# An antibody against a STAS domain helix

An arginine stood out from a helix of the target, a STAS domain-containing protein from Actinomycetes. In the starting model, an antibody Fv held it with a salt bridge and packed against its long side chain. All structures and binding effects described here were inferred by computation, not observed.

Target sequence: MSFAVTALPAIAGHRWVCVEGTVDASTAGDVRSVLDGALRPPTRRLTIDLSRARVTDPAGRRCLADMTARAEALGIETSVVDPGRSLPGHAVATPPEPAAASAELALA

Starting antibody: VH: QVQLQQSGPELVRPGVSVKISCKGSGHTFDDYVVHWVRQSHVKSLEWIGVIDTEFDITNYNQRFKGKATMTVDKSSSTAYLELARLTSEDSAIYYCSRKPTRFEDYEQYWGQGTTLTVSS VL: DIMLTQSPLSLPVSLGDQASISCRSSQGLLSSNGNEFLEWYLQKPGQSPKLLIYKASNRASGVPDRFSGSGSGTDFILKISRVEAEDLGVYYCFQTYGQPKTFGGGTKLEIK

In silico complex, binder last:
Amino acid sequence: MSFAVTALPAIAGHRWVCVEGTVDASTAGDVRSVLDGALRPPTRRLTIDLSRARVTDPAGRRCLADMTARAEALGIETSVVDPGRSLPGHAVATPPEPAAASAELALA
Amino acid sequence: QVQLQQSGPELVRPGVSVKISCKGSGHTFDDYVVHWVRQSHVKSLEWIGVIDTEFDITNYNQRFKGKATMTVDKSSSTAYLELARLTSEDSAIYYCSRKPTRFEDYEQYWGQGTTLTVSS
Amino acid sequence: DIMLTQSPLSLPVSLGDQASISCRSSQGLLSSNGNEFLEWYLQKPGQSPKLLIYKASNRASGVPDRFSGSGSGTDFILKISRVEAEDLGVYYCFQTYGQPKTFGGGTKLEIK
Repeated sequence: MSFAVTALPAIAGHRWVCVEGTVDASTAGDVRSVLDGALRPPTRRLTIDLSRARVTDPAGRRCLADMTARAEALGIETSVVDPGRSLPGHAVATPPEPAAASAELALA
Repeated sequence: QVQLQQSGPELVRPGVSVKISCKGSGHTFDDYVVHWVRQSHVKSLEWIGVIDTEFDITNYNQRFKGKATMTVDKSSSTAYLELARLTSEDSAIYYCSRKPTRFEDYEQYWGQGTTLTVSS
Repeated sequence: DIMLTQSPLSLPVSLGDQASISCRSSQGLLSSNGNEFLEWYLQKPGQSPKLLIYKASNRASGVPDRFSGSGSGTDFILKISRVEAEDLGVYYCFQTYGQPKTFGGGTKLEIK
């Protein structure tokens, strides 16, 4: 499984960062590097999308938790799409709609 | 023990610039942000901006862009707020505050304030 | 800018009274993560502000349990269950949801 972290251009001050693959001690540096860049102006709102990521390693969870805390400390409104509930201390975002999962079961 | 010591009061003429310092002591130099806030009896508390000390990332209140410049000197553990082209509307008490960037760390430290008086 | 409107502007109390201070935001402060980005500060005369409450309802370290914050969306309340002399001063709410970050106008808690 390949690992990727991508910051999209800011649109109206909103920047989206997509993480794919496993976030652990070996990949946390790449995540931090992209997020550090994503925190720069004109970013006013940041969304970190973990929907295609696995964050089971404690080092990976700490990295993401510290980076979201850093964004908040910089006055950047943060949102995390985290269906796996991998980040401690953050309130859970609305889970992905179950209808998509039900539709897949119906096709089976 | 963390202590923030701000530079002393300033009495200046309109049109000049001033640079206020905020020196930290009693702690290891860690990742943190420095907020600058001013207080006047007309507008009460106003947030000026925040600077990240590790990477010099800044986020300014738009109303203070062009007026305020935030910098950090890591070697002396000192944050600076420079205010340009001062007018009487800039007379206020200026505070610095440190907030850590680590998860679940909400300790805040505040400087004692620096009074700026701009008089013609 | 997000405007925070505090009420009352002045709150005279007797020691031992309960006090309630309201902060109303011009827009919601709830993040998609379920965090309310509102803080409460106390500024005593001649001192810098001190953080009392973060994320609407969490007491900062060293803050007595007679202080409690509540509310969500646009309406927030700070309660002091039994006012003590050390609680006197000006209370400010502060939002960190939007840009710029903004303070309320303050509520002065004072003795009748």

Residues are numbered sequentially along each chain. The heavy chain met that arginine, Arg70, along with target Ala73 and Leu74, while the light chain reached target Glu72 and the strand beginning at Glu77. Each trial was compared with the parent, the best design up to that point.

## Target Arg70 and the nearby strand

The first trial made heavy-chain Phe55Glu, replacing a ring that lay against target Arg32, Asp36 and Arg70. The predicted hold on the target loosened greatly, and the parent was kept. No reliable pose emerged. Despite the nearby arginines, this spot probably needed nonpolar packing, and a carboxylate may also have repelled Asp36.

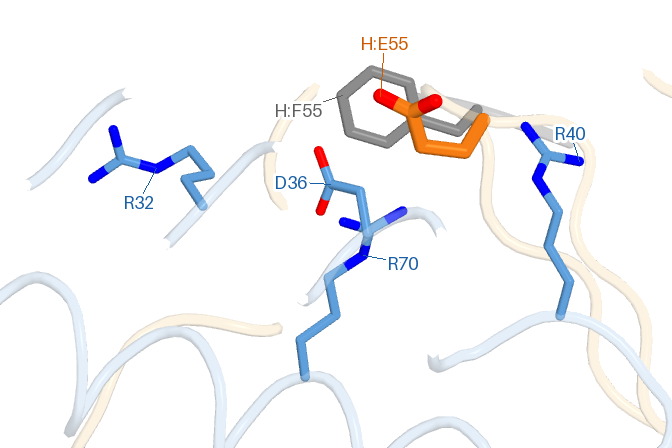
Heavy-chain Phe55Glu near target Arg32, Asp36, Arg40 and Arg70, with the old side chain gray, the new one orange and target residues blue. The close-ups each come from a single predicted structure, whose polar contacts are dashed; the text goes by what most predictions agree on, which may be fewer bonds.

Light-chain Tyr97Arg replaced a hydrogen-bond partner of target Glu77. Predicted affinity hardly departed from the parent's, and tyrosine stayed. The arginine formed a salt bridge with Glu77, while heavy-chain Glu54 paired with target Arg32 and Arg70. Such pairs may barely repay the cost of shedding water.

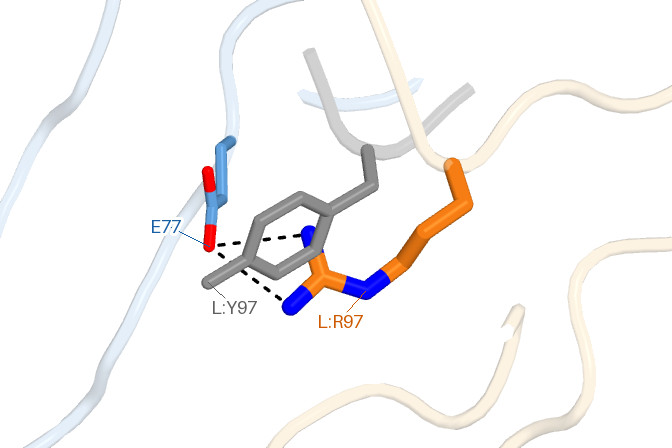
Light-chain Tyr97Arg beside target Glu77.

Light-chain Asn33Ser shortened a residue that grazed target Thr78, Ser79, Val80 and Ala91. The variant had similar computed affinity and was set aside. Serine brushed only Thr78, suggesting that the lost contacts had mattered little.

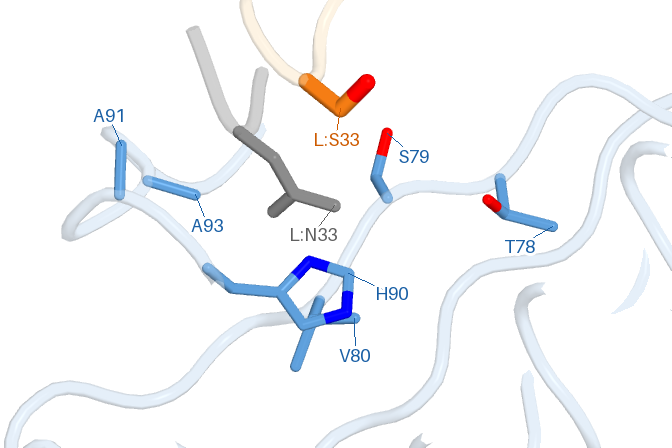
Light-chain Asn33Ser near target Thr78, Ser79, Val80 and Ala91.

Heavy-chain Phe55Arg/Thr101Arg changed two residues that packed against target Arg70. The modelled hold loosened, so the parent stood. The variant could not be placed with confidence. Positive charges around Arg70 plausibly repelled it, though neither substitution could be blamed individually.

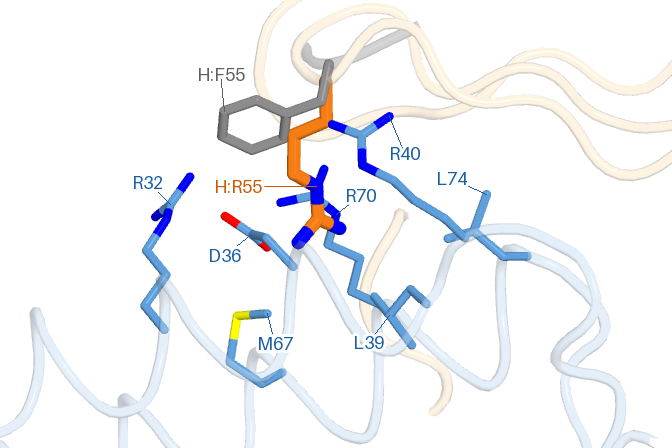
Heavy-chain Phe55Arg, overlaid on the earlier pose, near target Arg32, Asp36 and Arg70.

## Around target Glu72

Light-chain Asn35Val removed an amide that just reached target Glu72. Expected affinity stayed near the parent's, and the substitution was dropped. The pose shifted and valine found no lasting contact, so the position seemed peripheral.

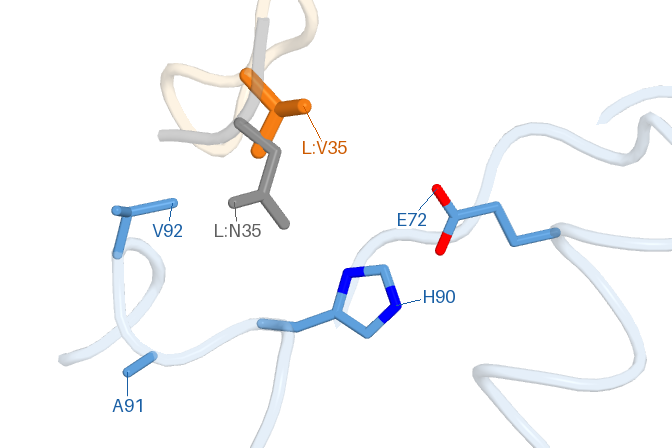
Light-chain Asn35Val near target Glu72, His90, Ala91 and Val92.

The next trial combined heavy-chain Asp52Glu with light-chain Phe37Trp. The aspartate had formed a salt bridge with target Arg70 and touched Leu74, while the phenylalanine rested on target Glu72. Predicted affinity was lower, and both were discarded. No dependable pose remained; either larger side chain might have crowded the helix.

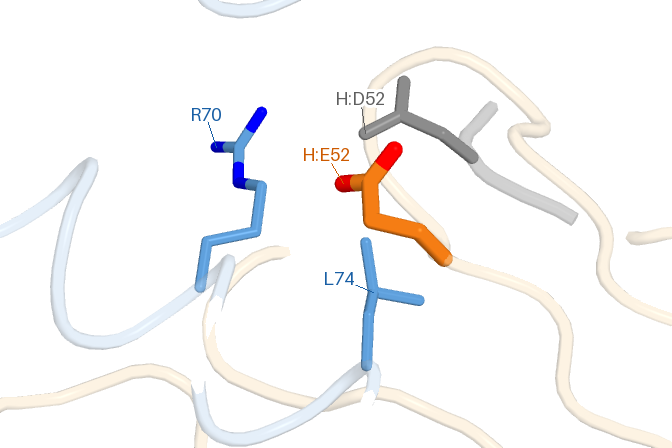
Heavy-chain Asp52Glu beside target Arg70 and Leu74.

Light-chain Asn33Pro/Tyr97Gln altered the faint contact around target Thr78 and the hydrogen bond to target Glu77. The predicted hold was essentially unchanged, and the parent remained. Proline made no persistent contact and glutamine only skimmed Glu77, implying that neither original interaction was essential.

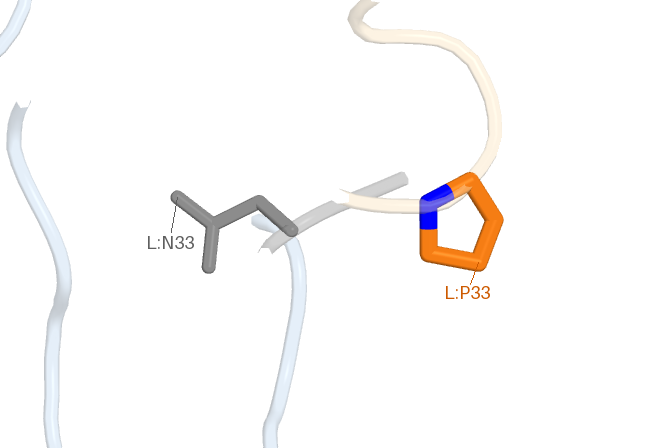
Light-chain Asn33Pro, with the old binder overlaid on the new pose and no target residue near enough to draw.

In light-chain Phe37Leu/Lys101Met, the outgoing ring packed against target Glu72, and the lysine grazed target Glu72, Ala73 and Gly75. Computed affinity improved, and this became the parent. Leucine kept the Glu72 contact, and methionine lightly touched Ala73, Leu74 and Gly75. Target Arg70 gained a salt bridge from heavy-chain Glu54 and a hydrogen bond from heavy-chain Thr101. Removing a charge beside the nonpolar helix end may have helped, but the substitutions were not tested separately.

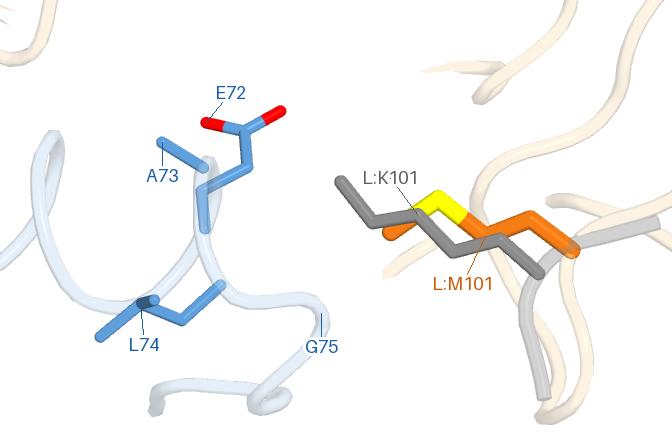
Light-chain Lys101Met beside target Glu72, Ala73, Leu74 and Gly75.

## The helix face and its flanks

Heavy-chain Thr101Ile replaced the threonine that packed against and hydrogen-bonded to target Arg70. The variant had higher predicted affinity and was carried forward. Isoleucine covered target Ala69 as well as Arg70, although heavy-chain Val33 lost target Leu74 and heavy-chain Phe103 lost target Ala65 and Asp66. Burying the alanine and the arginine's hydrocarbon stem was apparently worth more than the hydrogen bond.

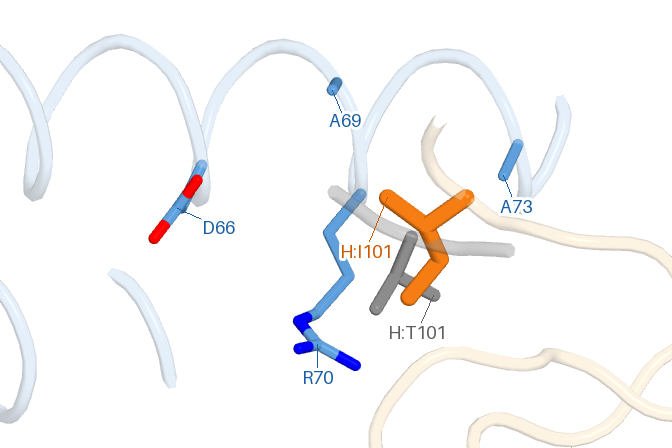
Heavy-chain Thr101Ile near target Asp66, Ala69, Arg70 and Ala73.

Heavy-chain Ile51Ser, at a position without steady target contact, was paired with light-chain Tyr97Lys, whose ring now lay on target Glu77. The modelled hold stayed about the same, and neither was kept. Serine grazed target Leu74, and lysine packed against Glu77 and formed a salt bridge. As with arginine earlier, pairing that charge seemed to add little.

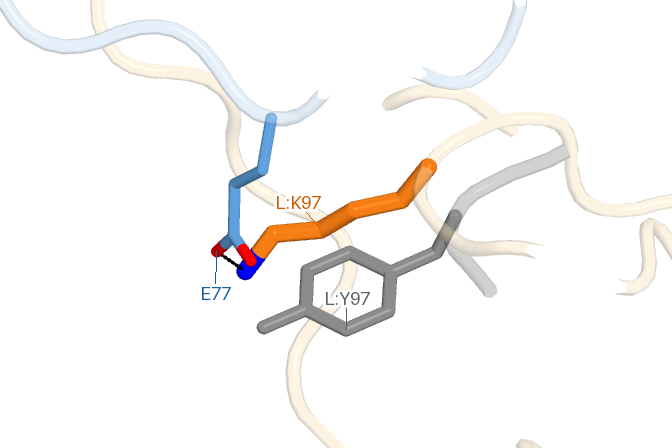
Light-chain Tyr97Lys beside target Glu77.

Light-chain Asn33Ser was tried on this parent, where the asparagine touched and hydrogen-bonded to target His90. Predicted affinity showed no real change, so asparagine stayed. Serine bonded to target Glu72 instead, while light-chain Leu37 lost its packing there, perhaps an even trade.

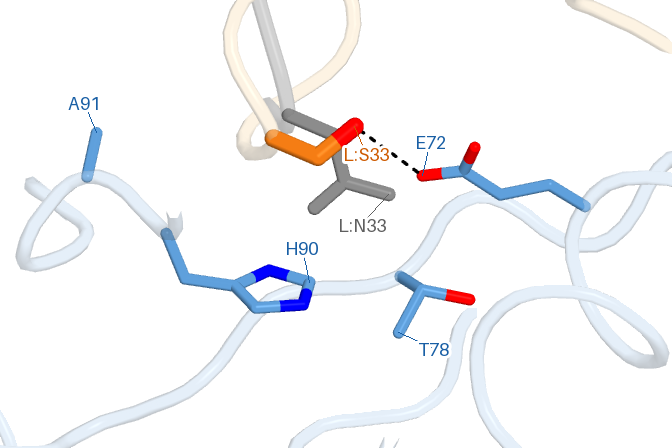
Light-chain Asn33Ser near target Glu72, Thr78, His90 and Ala91.

Light-chain Leu37Tyr put a ring where leucine rested on target Glu72. The variant's expected affinity was similar, and leucine was retained. Tyrosine packed against Glu72 and hydrogen-bonded to it, but light-chain Ser31 lost its own bond there. One donor had apparently just replaced another.

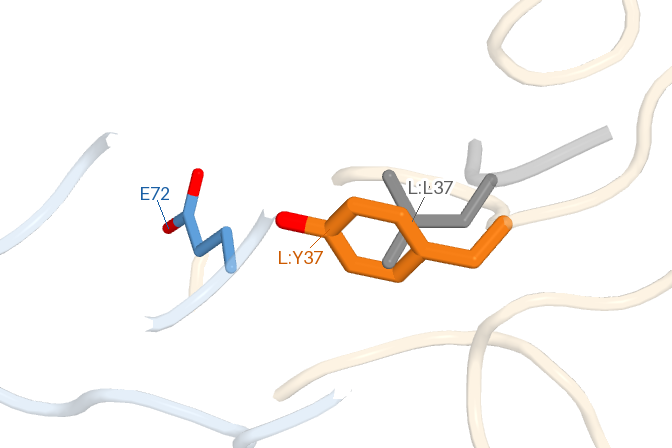
Light-chain Leu37Tyr beside target Glu72.

Heavy-chain Phe55Leu/Arg102Tyr changed the ring lying on target Arg32, Asp36 and Arg70, together with an arginine that formed a salt bridge with target Asp66. The predicted hold tightened, and the pair entered the parent. Leucine kept Asp36, Arg70 and a backbone hydrogen bond to target Arg40, while tyrosine packed against Asp66 and Ala69. Heavy-chain Ile101 also reached target Ala73, and several light-chain contacts rearranged. Broader coverage of the helix was a plausible cause, though neither substitution could take the credit alone.

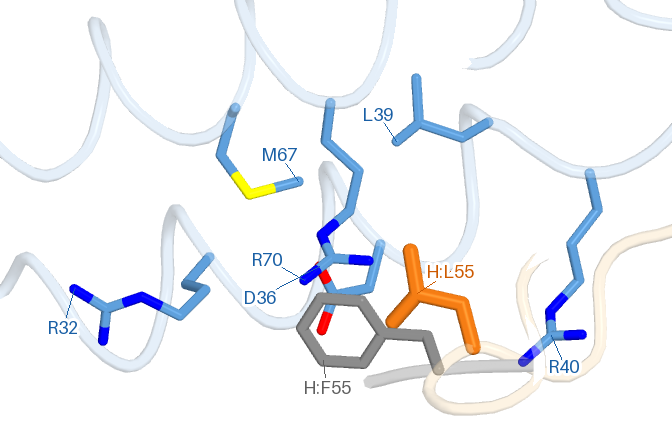
Heavy-chain Phe55Leu near target Arg32, Asp36, Arg40 and Arg70.

## The light-chain loops at the helix end

In light-chain Thr96Ser/Gln99Tyr, the threonine had only brushed target Glu72 and Gly75. The glutamine had packed on Gly75 and bonded to the Leu74 backbone, while its own backbone bonded to target Arg44 and Gly75. Computed affinity declined, and the parent stood. Serine kept the faint contacts, but tyrosine packed and hydrogen-bonded only with Arg44. The pose shifted, bringing heavy-chain Lys65 near that like charge. Losing the bonds at the helix end was the likely cost.

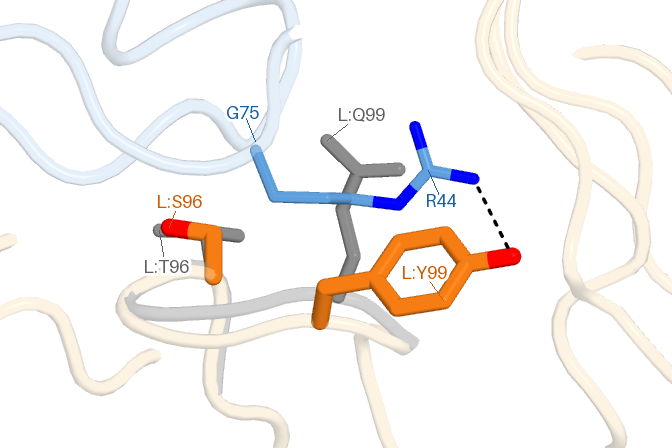
Light-chain Thr96Ser/Gln99Tyr near target Arg44 and Gly75, with the old binder overlaid on the new pose.

Light-chain Asn33Ser was then made where the asparagine bonded to target Thr68, Glu72 and His90. The variant matched the parent closely in predicted affinity and was not adopted. Serine retained only the Glu72 bond, so the others probably contributed little.

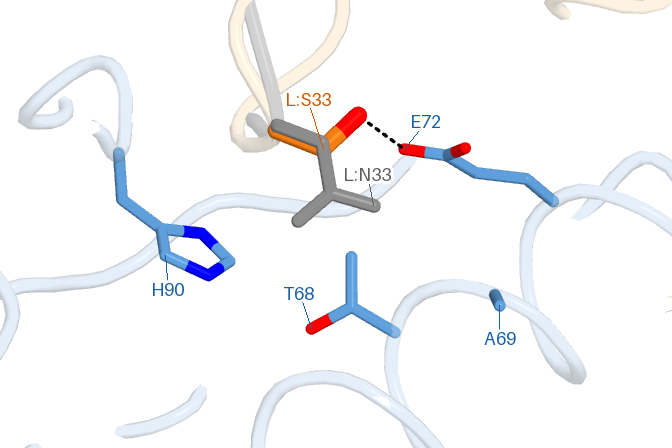
Light-chain Asn33Ser near target Thr68, Ala69, Glu72 and His90.

Light-chain Gln99Tyr alone replaced the glutamine linked to target Arg44, Leu74 and Gly75. The modelled hold loosened, and glutamine stayed. Tyrosine merely leaned on Arg44, and heavy-chain Ile57 lost target Leu74. This substitution was thus sufficient for a decline, probably because the ring could not reproduce the close fit to the target backbone.

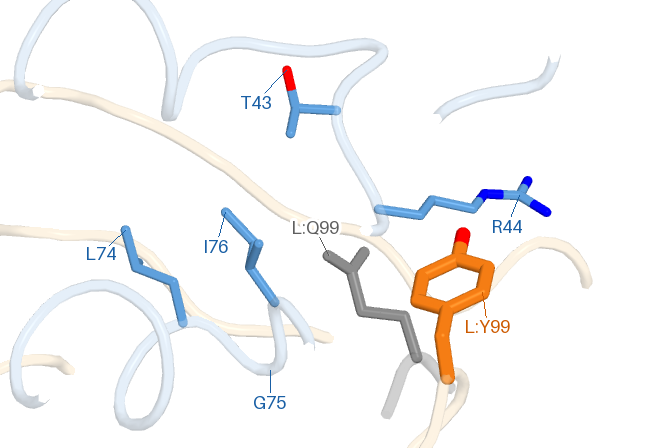
Light-chain Gln99Tyr near target Arg44, Leu74 and Gly75.

Light-chain Asn33Ser/Thr96Ser changed the asparagine bonded to target Thr68, Glu72 and His90 and the threonine grazing target Glu72 and Gly75. Predicted affinity remained about level, and the parent was kept. Ser33 bonded to Glu72 and Ser96 preserved the faint contacts, suggesting that both positions tolerated a small polar residue.

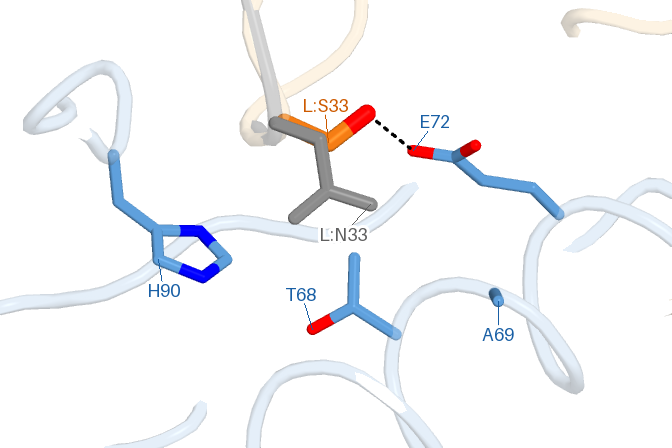
Light-chain Asn33Ser beside target Thr68, Ala69, Glu72 and His90.

## The interface as a whole

The best design carried heavy-chain Phe55Leu/Thr101Ile/Arg102Tyr and light-chain Phe37Leu/Lys101Met. Its predicted binding was far better than the starting antibody's, although the modelled interface was only moderately confident.

Final antibody: VH: QVQLQQSGPELVRPGVSVKISCKGSGHTFDDYVVHWVRQSHVKSLEWIGVIDTELDITNYNQRFKGKATMTVDKSSSTAYLELARLTSEDSAIYYCSRKPIYFEDYEQYWGQGTTLTVSS VL: DIMLTQSPLSLPVSLGDQASISCRSSQGLLSSNGNELLEWYLQKPGQSPKLLIYKASNRASGVPDRFSGSGSGTDFILKISRVEAEDLGVYYCFQTYGQPMTFGGGTKLEIK

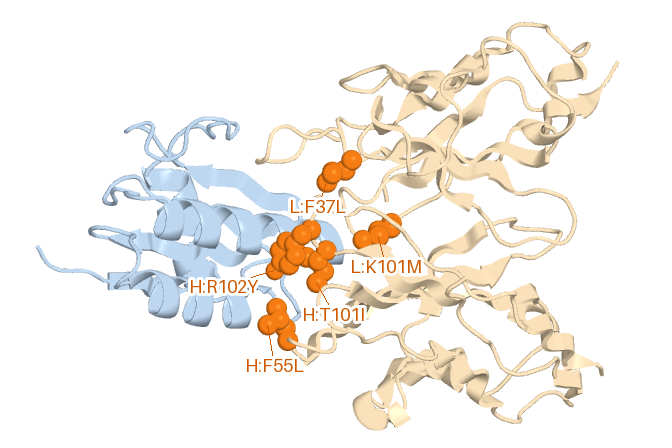
The final complex, with the target pale blue, the binder pale orange and side chains that differ from the start shown as orange spheres.

The predictions favored nonpolar coverage of the target helix from Asp66 to Leu74. Heavy-chain Ile101 had the clearest support, with heavy-chain Leu55 and Tyr102 and light-chain Leu37 and Met101 supported only in pairs. Heavy-chain Val50 and Ile57 covered target Leu74, while heavy-chain Asp52 and Glu54 balanced the charge of target Arg70. At the helix end, the models preferred light-chain Gln99, bonded to the target backbone.

Light-chain positions 33, 35 and 97 were permissive, and salt bridges to target Glu77 brought no predicted gain. The predictions argued against charge at heavy-chain 55, arginines crowded around target Arg70, enlarging heavy-chain 52 and light-chain 37 together, and tyrosine at light-chain 99.